The target is a NUDIX family hydrolase from Listeria grayi.

Target sequence: MNTKKTKDDLAVSLTGGRLNIRVAAIIRRGDAVLVSKWGEDISLIGGRVVFGEDTEAAVIREVFEETGLRAHTAHFRAVVENFYTYEAKRCHEYLFIYEMAVDDDNIESTAIDFDKQELFWLEKEKWELLQPSVIRVILQTKHKGIMHFIN

Starting minibinder sequence: MEELFEEKKEEMAELFYLLAKAGLFTKHNADIVLEGIAEELLENGVSIDSIVKVILEAGELFIPVIAKNEESKEKLKELIEKMAEEFREEYLKQ

This is the structural model for those sequences.
Amino acid sequence: MNTKKTKDDLAVSLTGGRLNIRVAAIIRRGDAVLVSKWGEDISLIGGRVVFGEDTEAAVIREVFEETGLRAHTAHFRAVVENFYTYEAKRCHEYLFIYEMAVDDDNIESTAIDFDKQELFWLEKEKWELLQPSVIRVILQTKHKGIMHFIN
Amino acid sequence: MEELFEEKKEEMAELFYLLAKAGLFTKHNADIVLEGIAEELLENGVSIDSIVKVILEAGELFIPVIAKNEESKEKLKELIEKMAEEFREEYLKQ
Repeated sequence: MNTKKTKDDLAVSLTGGRLNIRVAAIIRRGDAVLVSKWGEDISLIGGRVVFGEDTEAAVIREVFEETGLRAHTAHFRAVVENFYTYEAKRCHEYLFIYEMAVDDDNIESTAIDFDKQELFWLEKEKWELLQPSVIRVILQTKHKGIMHFIN
Repeated sequence: MEELFEEKKEEMAELFYLLAKAGLFTKHNADIVLEGIAEELLENGVSIDSIVKVILEAGELFIPVIAKNEESKEKLKELIEKMAEEFREEYLKQ
């Protein structure tokens, strides 16, 4: 998760809680997927969309910012409506998920220390650790169609 | 064609299982899985009746693995049957 917030992020405080528009990338290597661990939270690489930015541009930017990897393809795979509570506020999130191929997957298998963020390849046997939990379903779906899940 | 049938039946059952294990087996989410697989089967010339059979048989594989008691088993069976019938009705109204 990108920890830097700017006033141009599509993250809006409302009377009933908080609205976020975010992107995430599925980057595969064999039977593993690239993930970010922040504390105990394990998630796909991603972050908030900036005002005026389309989601494909956002996901390419976030992947480069967090990993240094450059995408040569990005295909829209799914949108997830994600509802959760954080610090006593309800959060309503639209998460746009892209399947991506990168030019170079030379990520060190060890942690990358960007303010305690760890990047690593999560093997399929451990995909139940991913949040939001519907990500595992998306990762294991074989057909190529675009999906819409409510988490 | 029979190989594809078996493959997609198993895929549907596995995805239903994953949804259920995560607490996400709702009508909406299950329909997304069903529709994606059904559309692929249609593109490969599989009949509506055969796709209905895939749905029902995926239920037969999935439900015993996830159901905790006879009550939940019956509720899941009814939901799967409703989804299969709704799929058939939607297509035949065309």

All structures and binding outcomes here are computed, with no affinity measurements behind them.

Trial 1 introduces Leu18Met and Ala22Glu in binder helix 1 and Ile32Pro in helix 2, and outperforms the starting design in silico. Met18 retains leucine's contacts with target Arg136 and Gln140, while Glu22 rests against target Ser133, which alanine only grazed. Pro32, like isoleucine, meets the nonpolar target strand residues Met147 and Phe149. Binder His28 and Glu35 gain hydrogen bonds to target His148 and His143, respectively, while binder Glu11 loses target Lys142 and binder Leu15 loses target Thr141. The new bonds may outweigh these losses, but no mutation can be credited individually. This design becomes the reference.

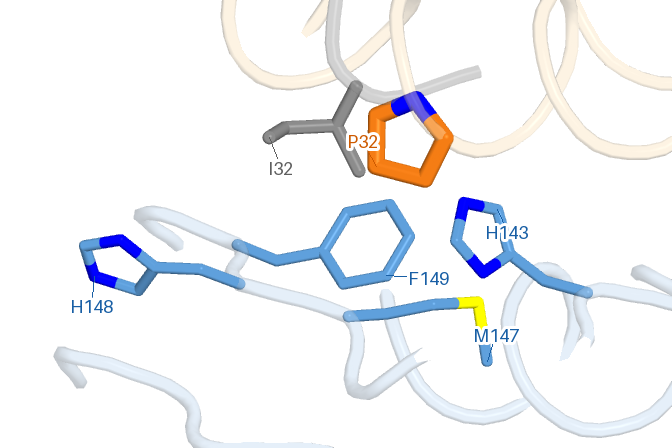
Ile32Pro near target His143, Met147, His148 and Phe149, with the old side chain gray, the new one orange and target residues blue. Only one of the repeated predictions is pictured each time, with dashes for its possible hydrogen bonds; the text goes by what most predictions agree on, which may be fewer bonds.

Trial 2 combines Leu4Phe, Gly36Ala and Lys77Glu, and ranks about level with the reference. Positions 4 and 77, in helices 1 and 4, make no lasting target contact. In helix 2, Ala36 touches target His143, which glycine only brushed, without evident benefit. The mutations are not kept.

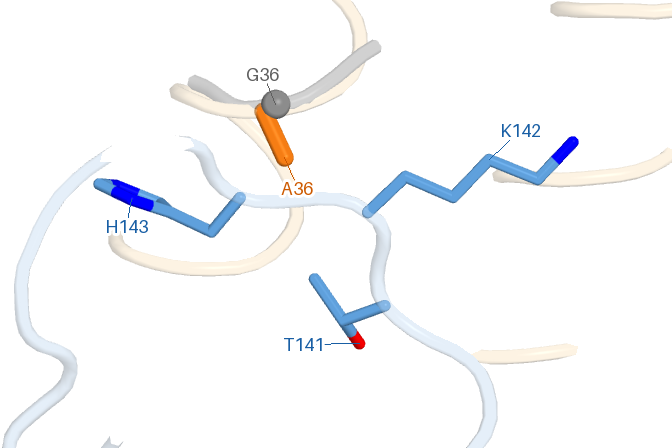
Gly36Ala beside target Thr141, Lys142 and His143.

With Asn29Ala and Pro32Ile in helix 2, trial 3 ranks far lower and yields no reliable binding geometry. Asn29 had lain against target Phe149 and hydrogen-bonded to the backbone of target Ile150, a bond alanine's side chain cannot make. Since the starting design accommodates Ile32, the loss of asparagine is the likelier cause.

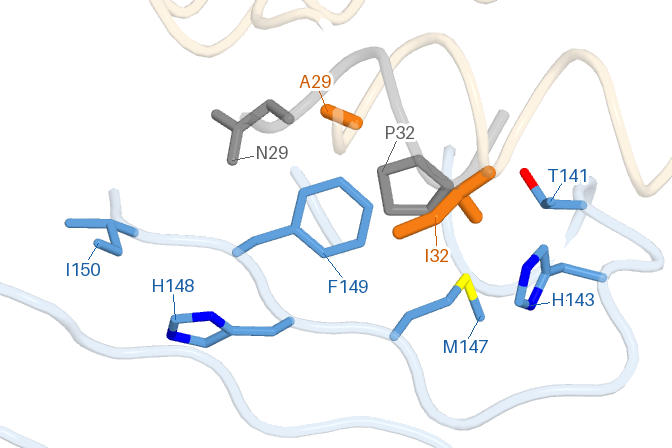
Pro32Ile and Asn29Ala along target Met147 to Ile150.

Trial 4, Leu15Gln with Met18Gln, underperforms severely in silico, leaving the binder's placement uncertain. In the reference, these helix 1 residues cover a target helix, Leu15 at Val137 and Gln140, and Met18 at Arg136 and Gln140. Polar amides probably substitute poorly in this nonpolar packing.

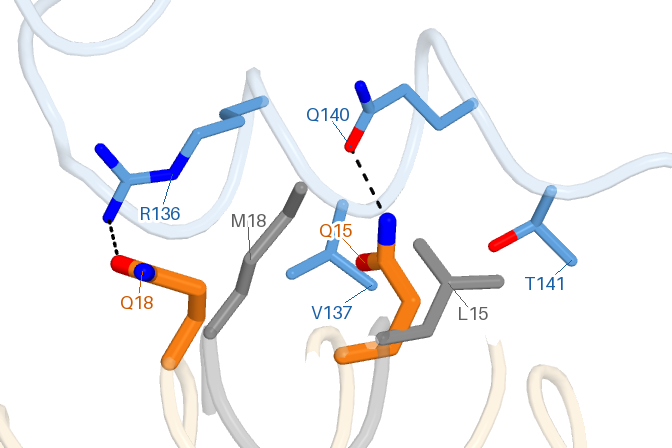
Met18Gln and Leu15Gln facing target Arg136, Val137, Gln140 and Thr141.

Glu22Tyr and Glu43Arg place trial 5 far lower than the reference. Tyr22 keeps target Ser133 and adds packing and a hydrogen bond with target Arg136. In helix 2, however, Arg43 forfeits glutamate's salt bridge to target Lys144. Binder Glu35 loses target His143 and binder Pro32 loses target Phe149, although Pro32 gains a backbone hydrogen bond to that histidine and binder Glu11 regains target Lys142. The charge reversal and the altered helix 2 contacts may outweigh the gains.

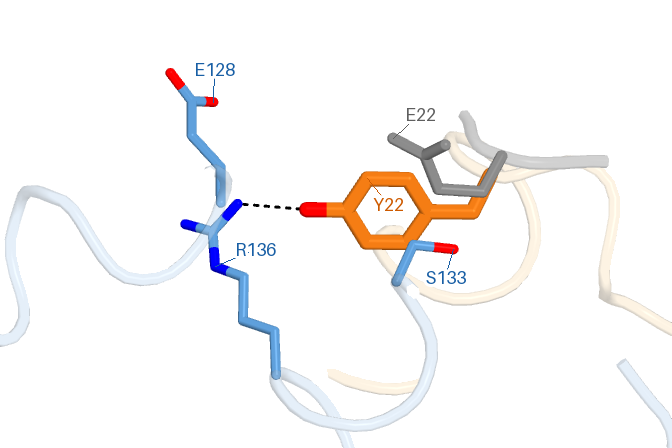
Glu22Tyr among target Glu128, Ser133 and Arg136.

Trial 6 pairs Glu22Ile with Asn29Ala and ranks much lower, with no dependable complex predicted. Isoleucine puts a branched hydrocarbon where glutamate met polar target Ser133, and alanine again removes the amide that bonded to target Ile150. The resemblance to trial 3 points toward Asn29 without isolating it.

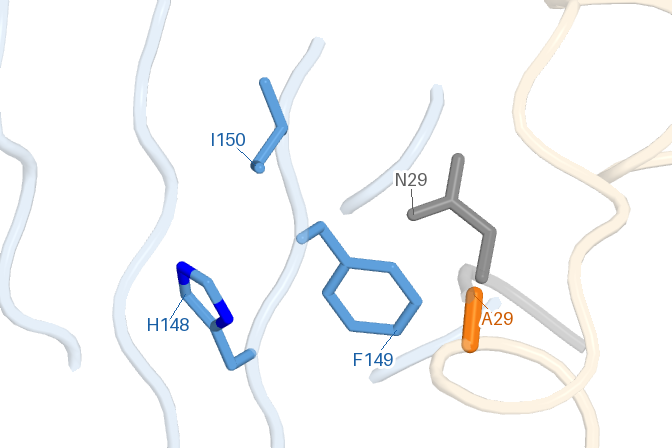
Asn29Ala opposite target His148, Phe149 and Ile150.

In trial 7, Val33Gln and Glu43Lys underperform by a wide margin in silico, and the binding mode is unresolved. Val33, in helix 2, had only light contact with target Val137 and Thr141, where a longer polar chain may fit poorly. Lys43 replaces the acidic partner of target Lys144 with a like charge.

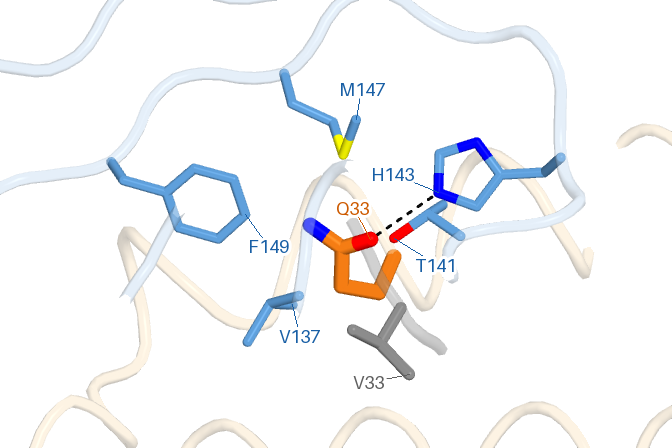
Val33Gln near target Val137, Thr141 and Phe149.

Trial 8 carries Glu22Gln, Ile37Phe and Glu40Met, and also ranks far lower. Gln22 still meets target Ser133, while Phe37 and Met40 in helix 2 give up their predecessors' marginal contact with target Lys142. Binder Glu14 gains a salt bridge to target Arg136, but binder Leu24 loses target Val134. That hydrophobic loss may contribute, though these modest shifts do not clearly explain so large a drop.

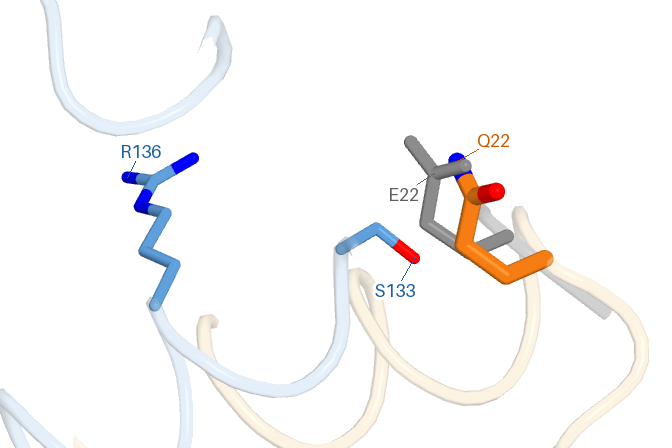
Glu22Gln beside target Ser133 and Arg136.

Pro32Ala and Glu35Ser, tested in trial 9, rank far below the reference. Ala32 keeps target Phe149 but loses Met147, and Ser35 no longer hydrogen-bonds to target His143. Binder Glu11 picks up target Lys142 and binder Val33 picks up target Phe149, apparently too little compensation for the two shortened helix 2 side chains.

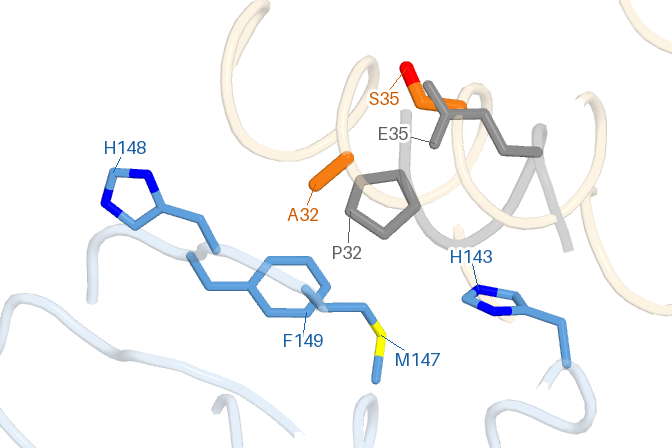
Pro32Ala and Glu35Ser facing target His143, Met147, His148 and Phe149.

Trial 10, with Lys21Ile and Leu24Gln, underperforms in silico. Position 21 in helix 1 has no stable target contact as either residue. In the following loop, Gln24 retains target Asn151 but loses leucine's contact with target Val134, suggesting that this site favors a hydrophobic side chain.

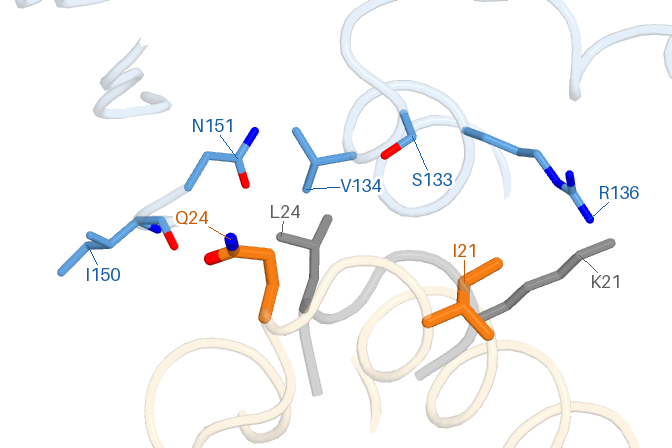
Leu24Gln and Lys21Ile near target Ser133, Val134, Arg136 and Asn151.

For Asn29Val with Glu43His in trial 11, the ranking is far lower and the binder cannot be placed with confidence. Valine lacks the amide that bonded to the target Ile150 backbone, and histidine lacks the negative charge that paired with target Lys144. Either loss could be responsible.

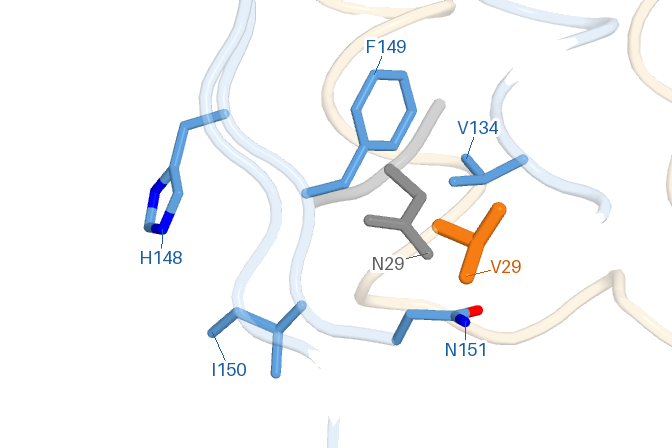
Asn29Val against target His148, Phe149 and Ile150.

Trial 12 introduces Asn69Asp and Lys82Glu, and ranks higher. Neither position, one in a loop and the other in helix 4, holds a target contact before or after, so contacts do not explain the gain. Added negative charge or an effect on the binder's fold could contribute. This design becomes the reference.

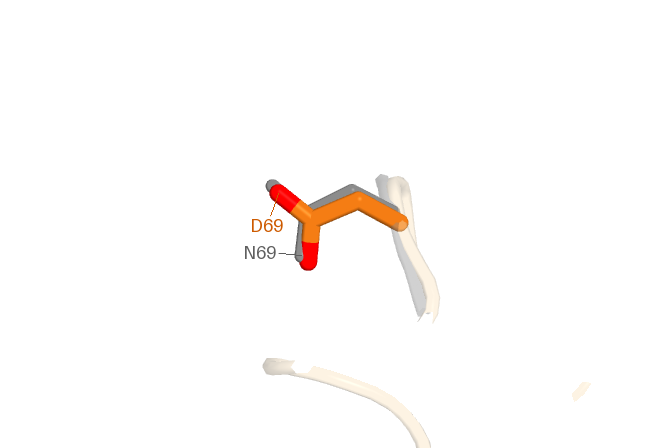
Asn69Asp, with no target residue close enough to be drawn.

Phe5Tyr and Lys77Glu leave trial 13 essentially tied with the new reference and are not adopted. These positions in helices 1 and 4 stay clear of the target. As in trial 2, a design containing Lys77Glu gains nothing, so extra negative charge does not appear to help everywhere.

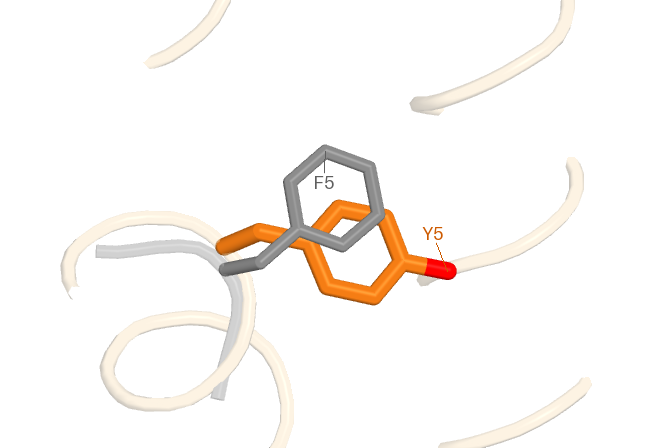
Phe5Tyr, with no target residue within drawing range.

Trial 14 combines Leu15Gln, Glu22Phe and Gly36Ala, and underperforms sharply in silico, with no trustworthy docked arrangement. Glutamine replaces the leucine covering target Val137, and a bulky ring replaces the glutamate at target Ser133. Ala36 was tolerated in trial 2, which makes the helix 1 mutations the stronger suspects.

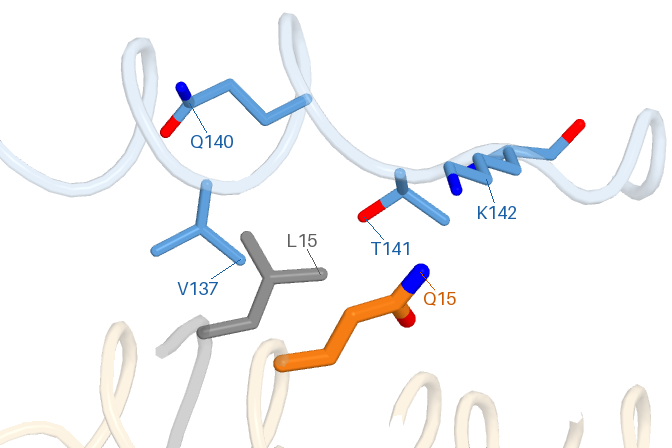
Leu15Gln near target Val137, Gln140, Thr141 and Lys142.

With Ser72Glu and Leu79Ile, trial 15 ranks about the same as the reference, which is retained. Both positions lie in helix 4 and have no persistent target contact before or after, consistent with the unchanged ranking.

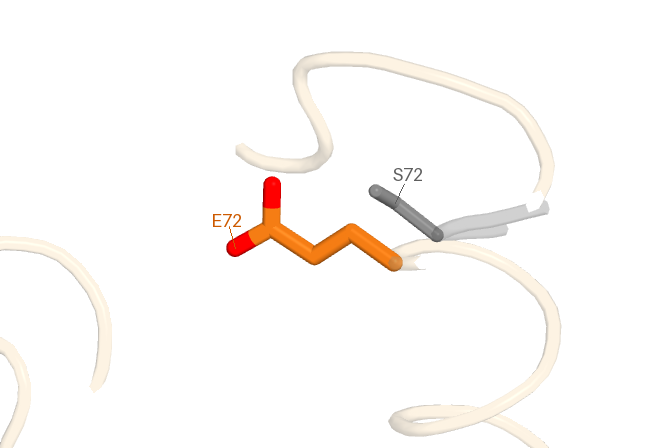
Ser72Glu, with no target residue near enough to show.

Trial 16 tests Leu15Asp and Gly36Val and ranks far lower, without a well-defined complex. Aspartate brings a charge to the site facing hydrophobic target Val137, echoing the polar substitutions in trials 4 and 14. Valine may also crowd target Lys142 and His143, which glycine only skirted.

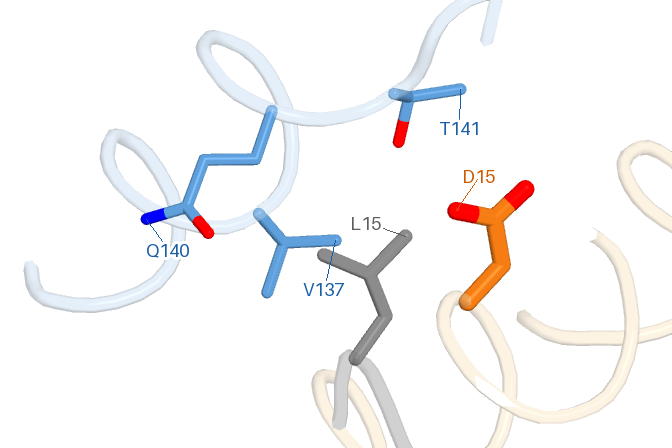
Leu15Asp facing target Val137, Gln140 and Thr141.

The best design overall comes from trial 12 and carries Leu18Met, Ala22Glu, Ile32Pro, Asn69Asp and Lys82Glu. It far outperforms the starting design in silico, and its interface is predicted with confidence.

Final sequence: MEELFEEKKEEMAELFYMLAKEGLFTKHNADPVLEGIAEELLENGVSIDSIVKVILEAGELFIPVIAKDEESKEKLKELIEEMAEEFREEYLKQ

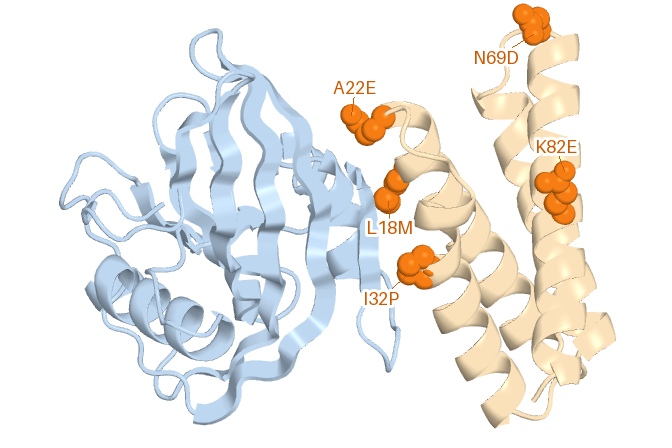
The final complex, with the target pale blue, the binder pale orange and side chains that differ from the start as orange spheres.

The predictions favor a binder that covers the target's helix and neighboring strand with nonpolar side chains and secures the edges with polar ones. On the helix, binder Leu15, Met18 and Leu19 surround target Val137, binder Leu24 covers target Val134, and binder Glu22 meets target Ser133. Along the strand, binder Pro32 lies against target Met147 and Phe149, while binder His28 and Asn29 supply hydrogen-bonding side chains for target His148 and the Ile150 backbone. At the target loop, acidic residues are favored, with binder Glu35 bonding to His143 and binder Glu39 and Glu43 forming salt bridges with Lys144.

The models argue against polar residues at binder positions 15, 18 and 24, nonpolar replacements for Asn29, loss of the acid at 43, and shortening 32 and 35 together. Every design that replaces Glu22 also ranks far lower, while position 36 tolerates alanine without evident gain. Because every trial combines mutations, these preferences are inferred from patterns across designs rather than isolated effects.